Notes on a minibinder for a plant RNA helicase

The target is an RNA helicase from Viridiplantae, possibly one domain of the full protein.
Target sequence: MGDNTVPEIQRTNLANVGLTLKSLGIDNVMQFDFMDPPPDEALLKAHELLYALSSLNKFVASEKYKCSDDIISIAAMLSVGKSIFYRPKDKQVYADNAMMNFHTGNVGDHITLLRVYNSWKKTNYSTQCMRQTRDIRDQLAGLLERVEIELTSNSSDVDAIKKSITSGFFPHSARLQKFGLYKTIKHLQNVRIHPGSGLAQVLPRWVVYHELVLTTKEYMRQVTEINPEWLVEIAPHYYQLKDVEDSYSKKMPRGAGRAYLDR
Starting binder, the first reference: SSRIRELLERLRDKFAKNPDASPETLEEAAVLLFKVAKEMAYNGPPDDDLVKEFQRLSKKFVGAVRRYARESSR
No measured affinities lie behind these notes; the structures and the binding outcomes alike are computed predictions.

Candidate 1 carried the mutations L33->R, F54->H and A69->R, and was expected to be a much weaker binder than the reference, which stayed in place. In the reference, L33 on the binder's helix 2 sat against the target's L53, F54 on helix 3 sat against the target's L21, and A69 on helix 3 lightly met the target's L43 and H47. The altered binder could not be placed reliably, so its new contacts are unknown. Putting charged arginine beside the target's leucines is a likely problem, though the three mutations were not separated.

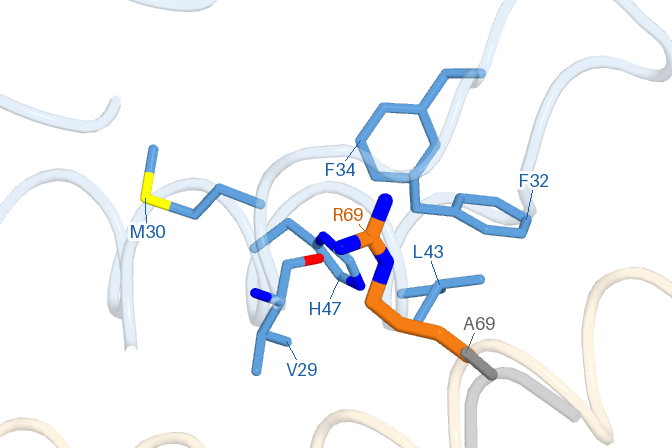
A69->R laid onto the earlier design's pose, with the old side chain in gray, the new one in orange and the target's V29, M30, F32, F34, L43 and H47 in blue. Dashes in these pictures mark polar contacts in a single prediction; the text goes by what most predictions agree on, which may be fewer bonds.

Candidate 2 combined L26->Q, K35->E, F54->M and S72->N. It was predicted to destabilize the complex severely, and the reference was kept. L26 and K35, both on helix 2, had only light contact, with the target's A46 and with its R146 and V147 respectively. On helix 3, F54 rested on the target's L21 and S72 brushed its D40 and L43. Again no trustworthy placement came out. K35->E brought a negative charge near the positive R146, so charge there does not explain the loss; the polar glutamine at 26 may have contributed.

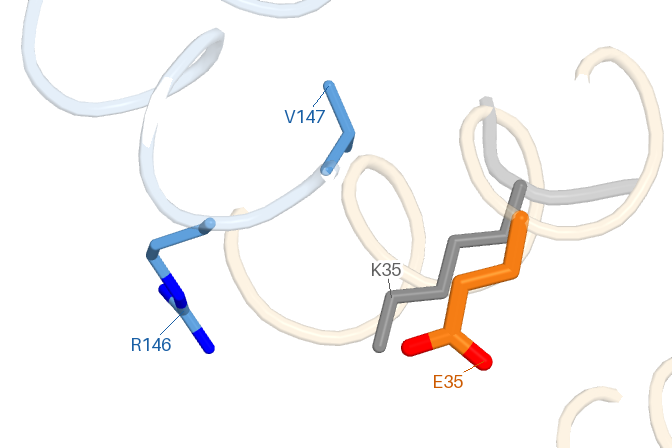
K35->E laid onto the earlier design's pose, with the target's R146 and V147.

Candidate 3 brought in A30->L, M40->I and N43->E. A large gain was predicted, and this design became the reference. On helix 2, A30 had touched only the target's L49, while L30 reached L49, L53 and L143. I40 kept the target's V17, added N13 and made a backbone H-bond to N13. In the loop after helix 2, N43's light touch on N13 gave way to no lasting contact for E43. The larger greasy side chain at 30 probably suits that leucine-rich patch, but the gain belongs to the set.

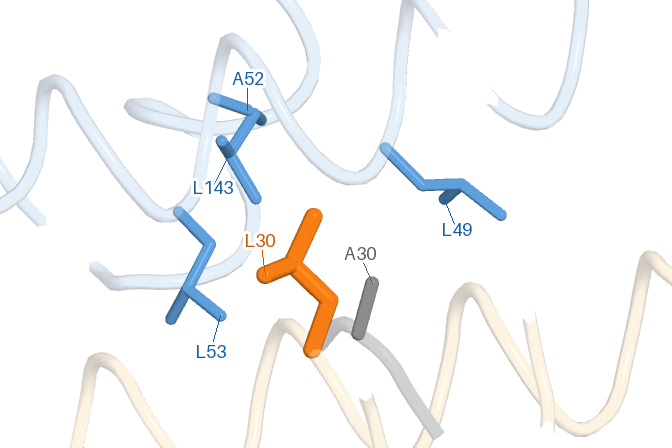
A30->L, with the target's L49, A52, L53 and L143.

Candidate 4 tested P23->K, I40->N and R66->V, and was a far poorer predicted binder; it was not carried forward. At the start of helix 2, P23 had rested on the target's K45, and K23 held nothing steadily. N40 lost the backbone H-bond to N13 and the contacts with N13 and V17, meeting the target's L21 instead. On helix 3, V66 lightly touched L43 and L50 rather than V29. The binder also shifted, and its E27 lost a salt bridge with K45. Setting lysine near the target's K45 puts like charges together, which may have hurt.

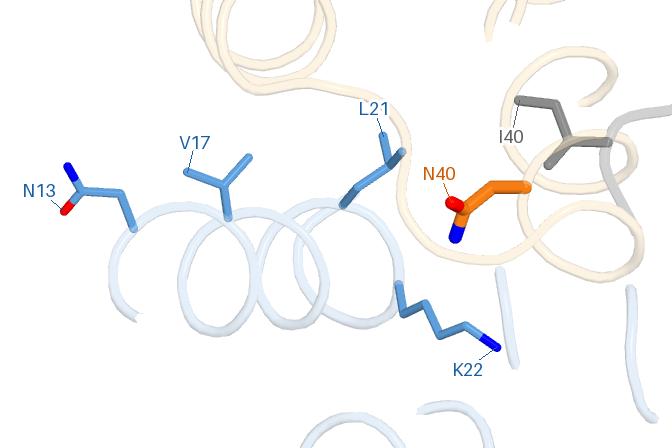
I40->N, with the target's N13, V17, L21 and K22.

Candidate 5 held E27->Y, L30->F and F61->E. It was expected to reduce affinity greatly, so the reference stood. On helix 2, E27 had formed salt bridges with the target's K45 and R146, whereas Y27 only grazed L143 and R146. F30 kept L143 but exchanged L49 and L53 for L56. On helix 3, F61 had rested on the target's L53, and E61 found no steady partner. The binder's E28 did gain a salt bridge with R146. Losing the negative charge at 27, opposite two positive residues, is one plausible cause.

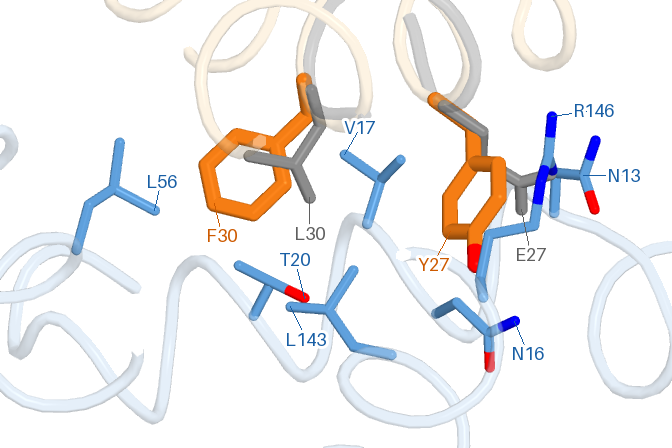
L30->F and E27->Y, with the old binder laid onto the new pose and the target's N13, N16, V17, T20, L56, L143 and R146.

Candidate 6 made three mutations on helix 2: E27->D, F34->W and K38->I. A heavy predicted loss followed, and the reference did not change. F34 had been surrounded by the target's A52, L56, F59, L143 and V147. K38 had paired with the target's E63, and its side chain had H-bonded to the backbone of V147 and E148. No dependable placement was obtained for the new side chains. Isoleucine cannot form the salt bridge or the side-chain H-bonds of K38, which may account for part of the loss.

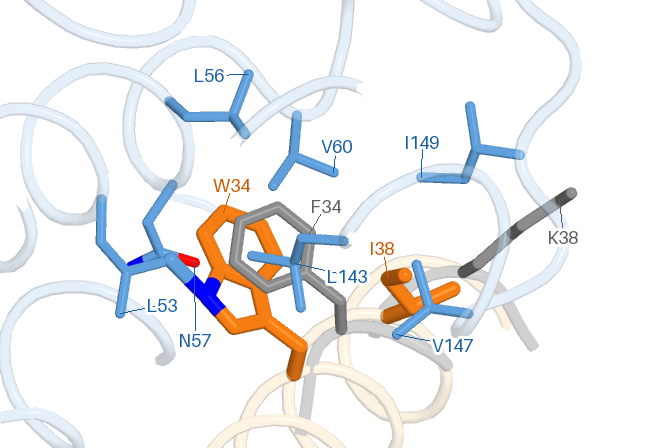
F34->W and K38->I, with the target's L53, L56, N57, V60, L143, V147 and I149.

Candidate 7 paired E27->D with V31->L and Q55->E. It was predicted to destabilize the complex, though less drastically than the candidates before it that failed, and it was set aside. D27 kept the salt bridge with the target's K45 but lost the one with R146. L31, also on helix 2, met R146 and V147 just as V31 had, and on helix 3, E55 stayed on T20 as Q55 had. Aspartate's shorter side chain may explain the lost bridge.

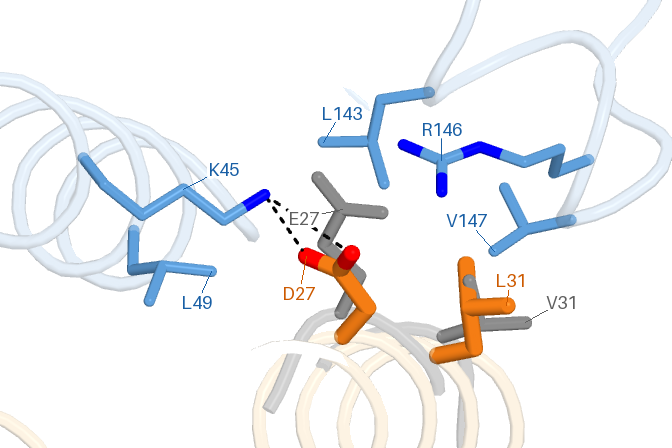
E27->D and V31->L, with the target's K45, L49, L143, R146 and V147.

Candidate 8 joined E27->D, L30->F and F34->H, all on helix 2. It was expected to be a far weaker binder, and the reference remained. In that reference, L30 touched the target's L49, L53 and L143, while F34 filled the greasy site formed by A52, L56, F59, L143 and V147. The mutant's placement was too uncertain to read contacts from. Histidine is more polar than phenylalanine and probably a poor match for that site, but its share of the loss is not isolated.

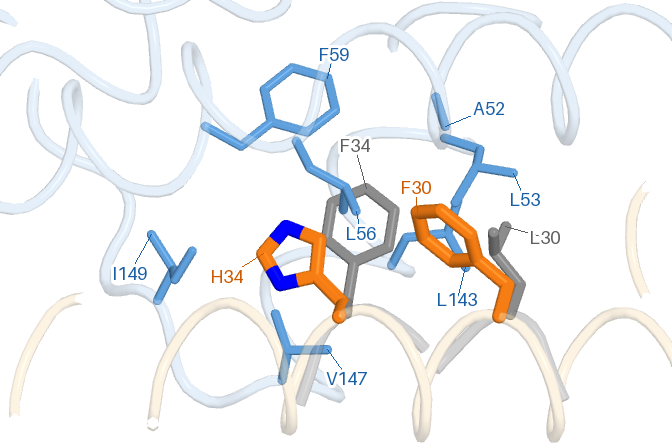
F34->H and L30->F, with the target's A52, L53, L56, F59, L143, V147 and I149.

Candidate 9 changed helix 3 through F54->Y, V65->Y and R66->K. The outcome was a large predicted loss, and the design was dropped. Y54 left the target's V17 and T20 for I26. Y65 kept A46 and L50 but lost L49. K66 rested on H47, where R66 had lightly touched V29. The whole binder moved, costing the contact between its L26 and the target's L49 and the salt bridge between its E27 and K45. Tyrosine's bulk at 65 may have been hard to accommodate.

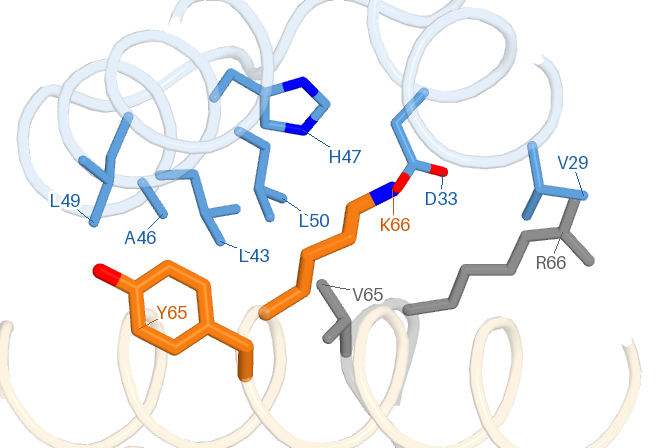
V65->Y and R66->K, with the target's V29, D33, L43, A46, H47, L49 and L50.

Candidate 10 also altered helix 3, with V51->L, V62->I, V65->T and R66->Q. It was a better predicted binder and became the reference. I62 kept the target's I26 and L50 and added L24 and L53. T65 held the same A46, L49 and L50 as V65, and Q66 made firmer contact with V29. L51, like V51, touched nothing steadily. The slightly larger greasy side chain at 62 offers a reasonable explanation, although four mutations arrived together.

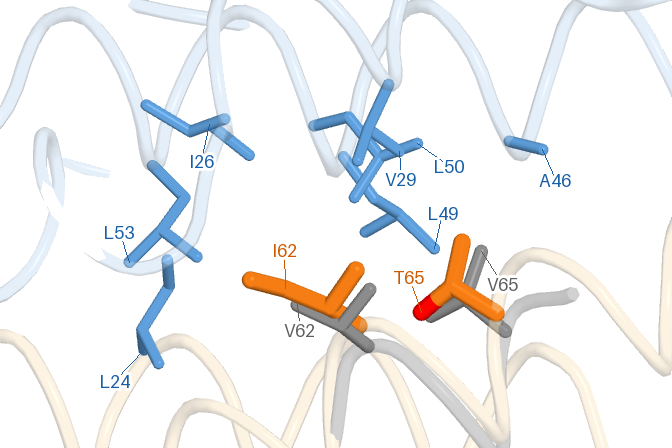
V62->I and V65->T, with the target's L24, I26, V29, A46, L49, L50 and L53.

Candidate 11 placed two tryptophans on helix 3, Q55->W and A69->W. It was predicted to destabilize the complex strongly, and the reference held. Q55 had contacted the target's T20 and L24; W55 lay against the target's F34, K45, A46 and L49. A69 had rested on L43, while W69 met G18 and M30. The binder had settled in a different arrangement, perhaps because such large side chains did not fit the old one.

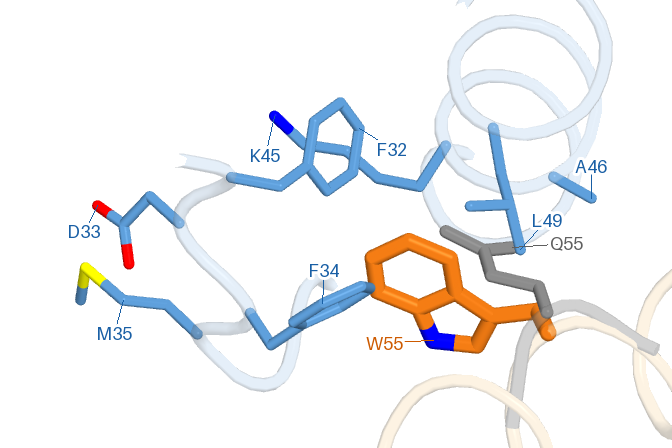
Q55->W, with the old binder laid onto the new pose and the target's F32, D33, F34, M35, K45, A46 and L49.

Candidate 12 mixed E28->D and L30->Y on helix 2 with A69->G on helix 3. It was expected to reduce affinity and was not adopted. D28 gained a salt bridge with the target's R146, which E28 had only grazed. Y30's side chain H-bonded to the backbone of A52, but its contact with L49 was gone. G69 only lightly touched A42, L43 and A46, and the binder's F34 lost A52 and L143. Glycine has no side chain to replace alanine's small greasy contact, a possible part of the loss.

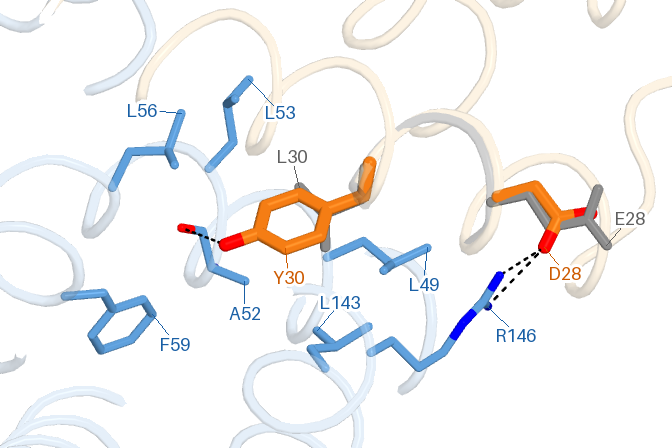
L30->Y and E28->D, with the target's L49, A52, L53, L56, F59, L143 and R146.

Candidate 13 contained F34->W, A41->F and D48->A, and a large loss was predicted; the reference was retained. W34 kept every target contact of F34, added L144, and its side chain H-bonded to the backbone of A52. Also on helix 2, F41 left the target's L14 for V60, A61 and K64. Position 48, on helix 3, had no steady contact before or after. The contacts at 34 do not explain the result; the much bulkier side chain at 41 might.

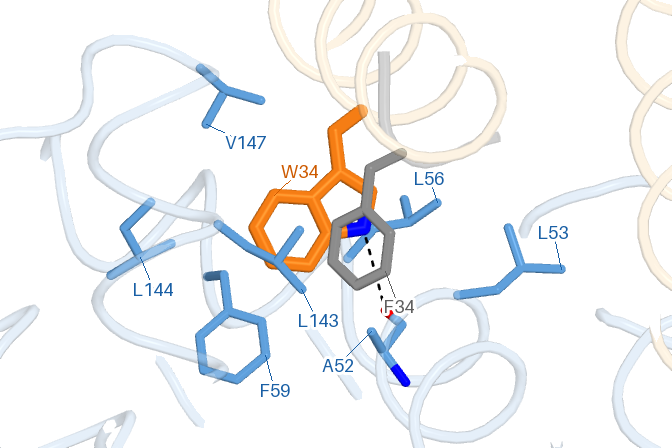
F34->W, with the target's A52, L53, L56, F59, L143, L144 and V147.

Candidate 14 introduced V36->A on helix 2 and G44->Q in the following loop. It was expected to be a stronger binder and became the new reference. Position 36 had no steady target contact either way, and Q44 only skimmed the target's N13. Nearby, E43 gained a backbone H-bond to N13, P46 gained contact with N13, and L51 gained V17. Against that, Y42 lost its H-bond to E63. These mixed changes do not clearly account for the gain.

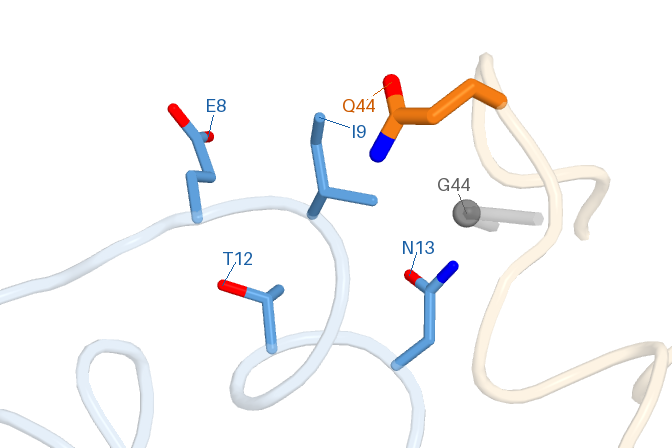
G44->Q, with the target's E8, I9, T12 and N13.

Candidate 15 tried L33->T, I62->T and A69->E. Its predicted binding fell far below the reference, which stayed. T33 touched the target's L53 as lightly as L33 had. T62 kept only L50, losing L24, I26 and L53. E69 held L43 and added A46. Threonine is smaller and more polar than isoleucine, a likely handicap at 62, though the other two mutations may also have mattered.

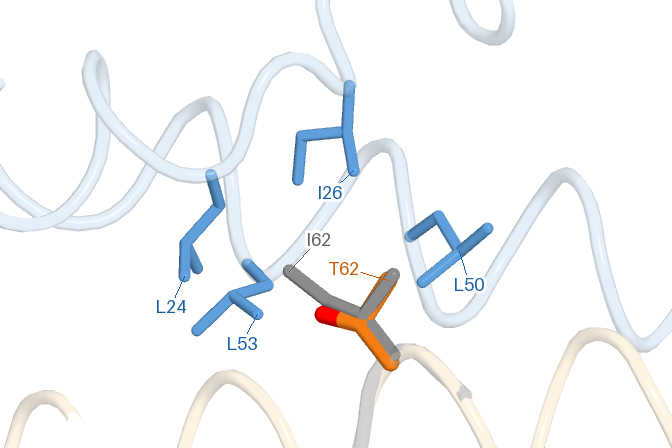
I62->T, with the target's L24, I26, L50 and L53.

Candidate 16 united E28->K, L30->F, Y42->Q and E43->K. It was a poorer predicted binder, and the reference was left unchanged. K28 grazed the target's R146 as E28 had. F30 kept L49, L53 and L143 and added A52. Q42 made a backbone H-bond to Q10, and K43 preserved the backbone H-bond to N13. Elsewhere, the binder's L26 lost L49, and its F34 lost A52 and L143. The positive charge at 28, beside R146, may have counted against it.

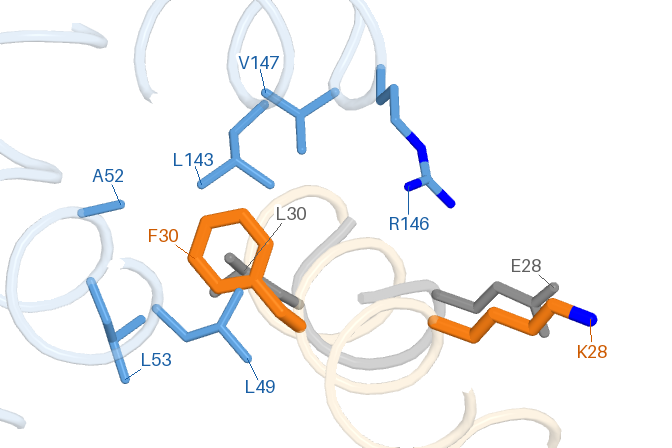
L30->F and E28->K, with the target's L49, A52, L53, L143, R146 and V147.

Candidate 14 was therefore the best design overall, and is predicted to bind far more strongly than the start.
Final binder sequence: SSRIRELLERLRDKFAKNPDASPETLEEALVLLFKAAKEIAYEQPPDDDLLKEFQRLSKKFIGATQRYARESSR

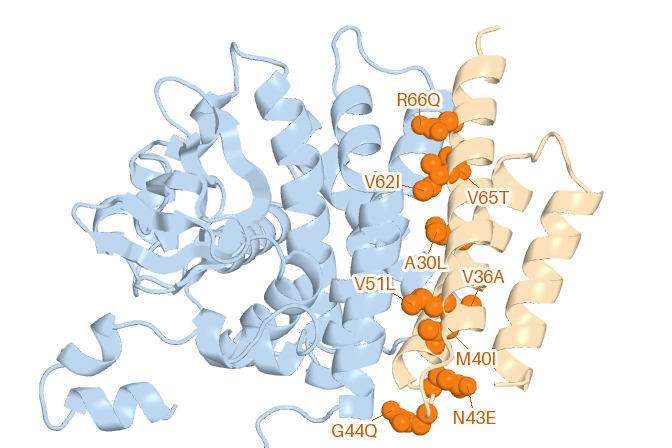
The whole final complex, with the target in pale blue, the binder in pale orange and the side chains that differ from the start as orange spheres.

For this target, the predictions favor a greasy stripe on helix 2. Leucine at 30 arrived with a large gain, while every set that replaced it with phenylalanine or tyrosine lost. Phenylalanine at 34 is the safer choice, since all sets with tryptophan or histidine there lost heavily. Glutamate at 27 and lysine at 38 supply charges that match the target's K45 and E63; every set that changed either one did worse. Near the target's N13, isoleucine at 40 and the backbone around 40 to 43 appear useful, whereas asparagine at 40 came with a large loss.

On helix 3, the predictions favor phenylalanine at 54, isoleucine at 62 and a small residue at 65, where threonine was accepted and tyrosine fell in a losing set. Alanine at 69 looks best left alone, as arginine, tryptophan, glutamate and glycine all appeared in losing sets. The things to avoid are polar or charged side chains facing the target's leucines, positive charge near its K45 and R146, and large aromatics in tight places. Because mutations were always made in groups, these are leanings rather than proven single effects.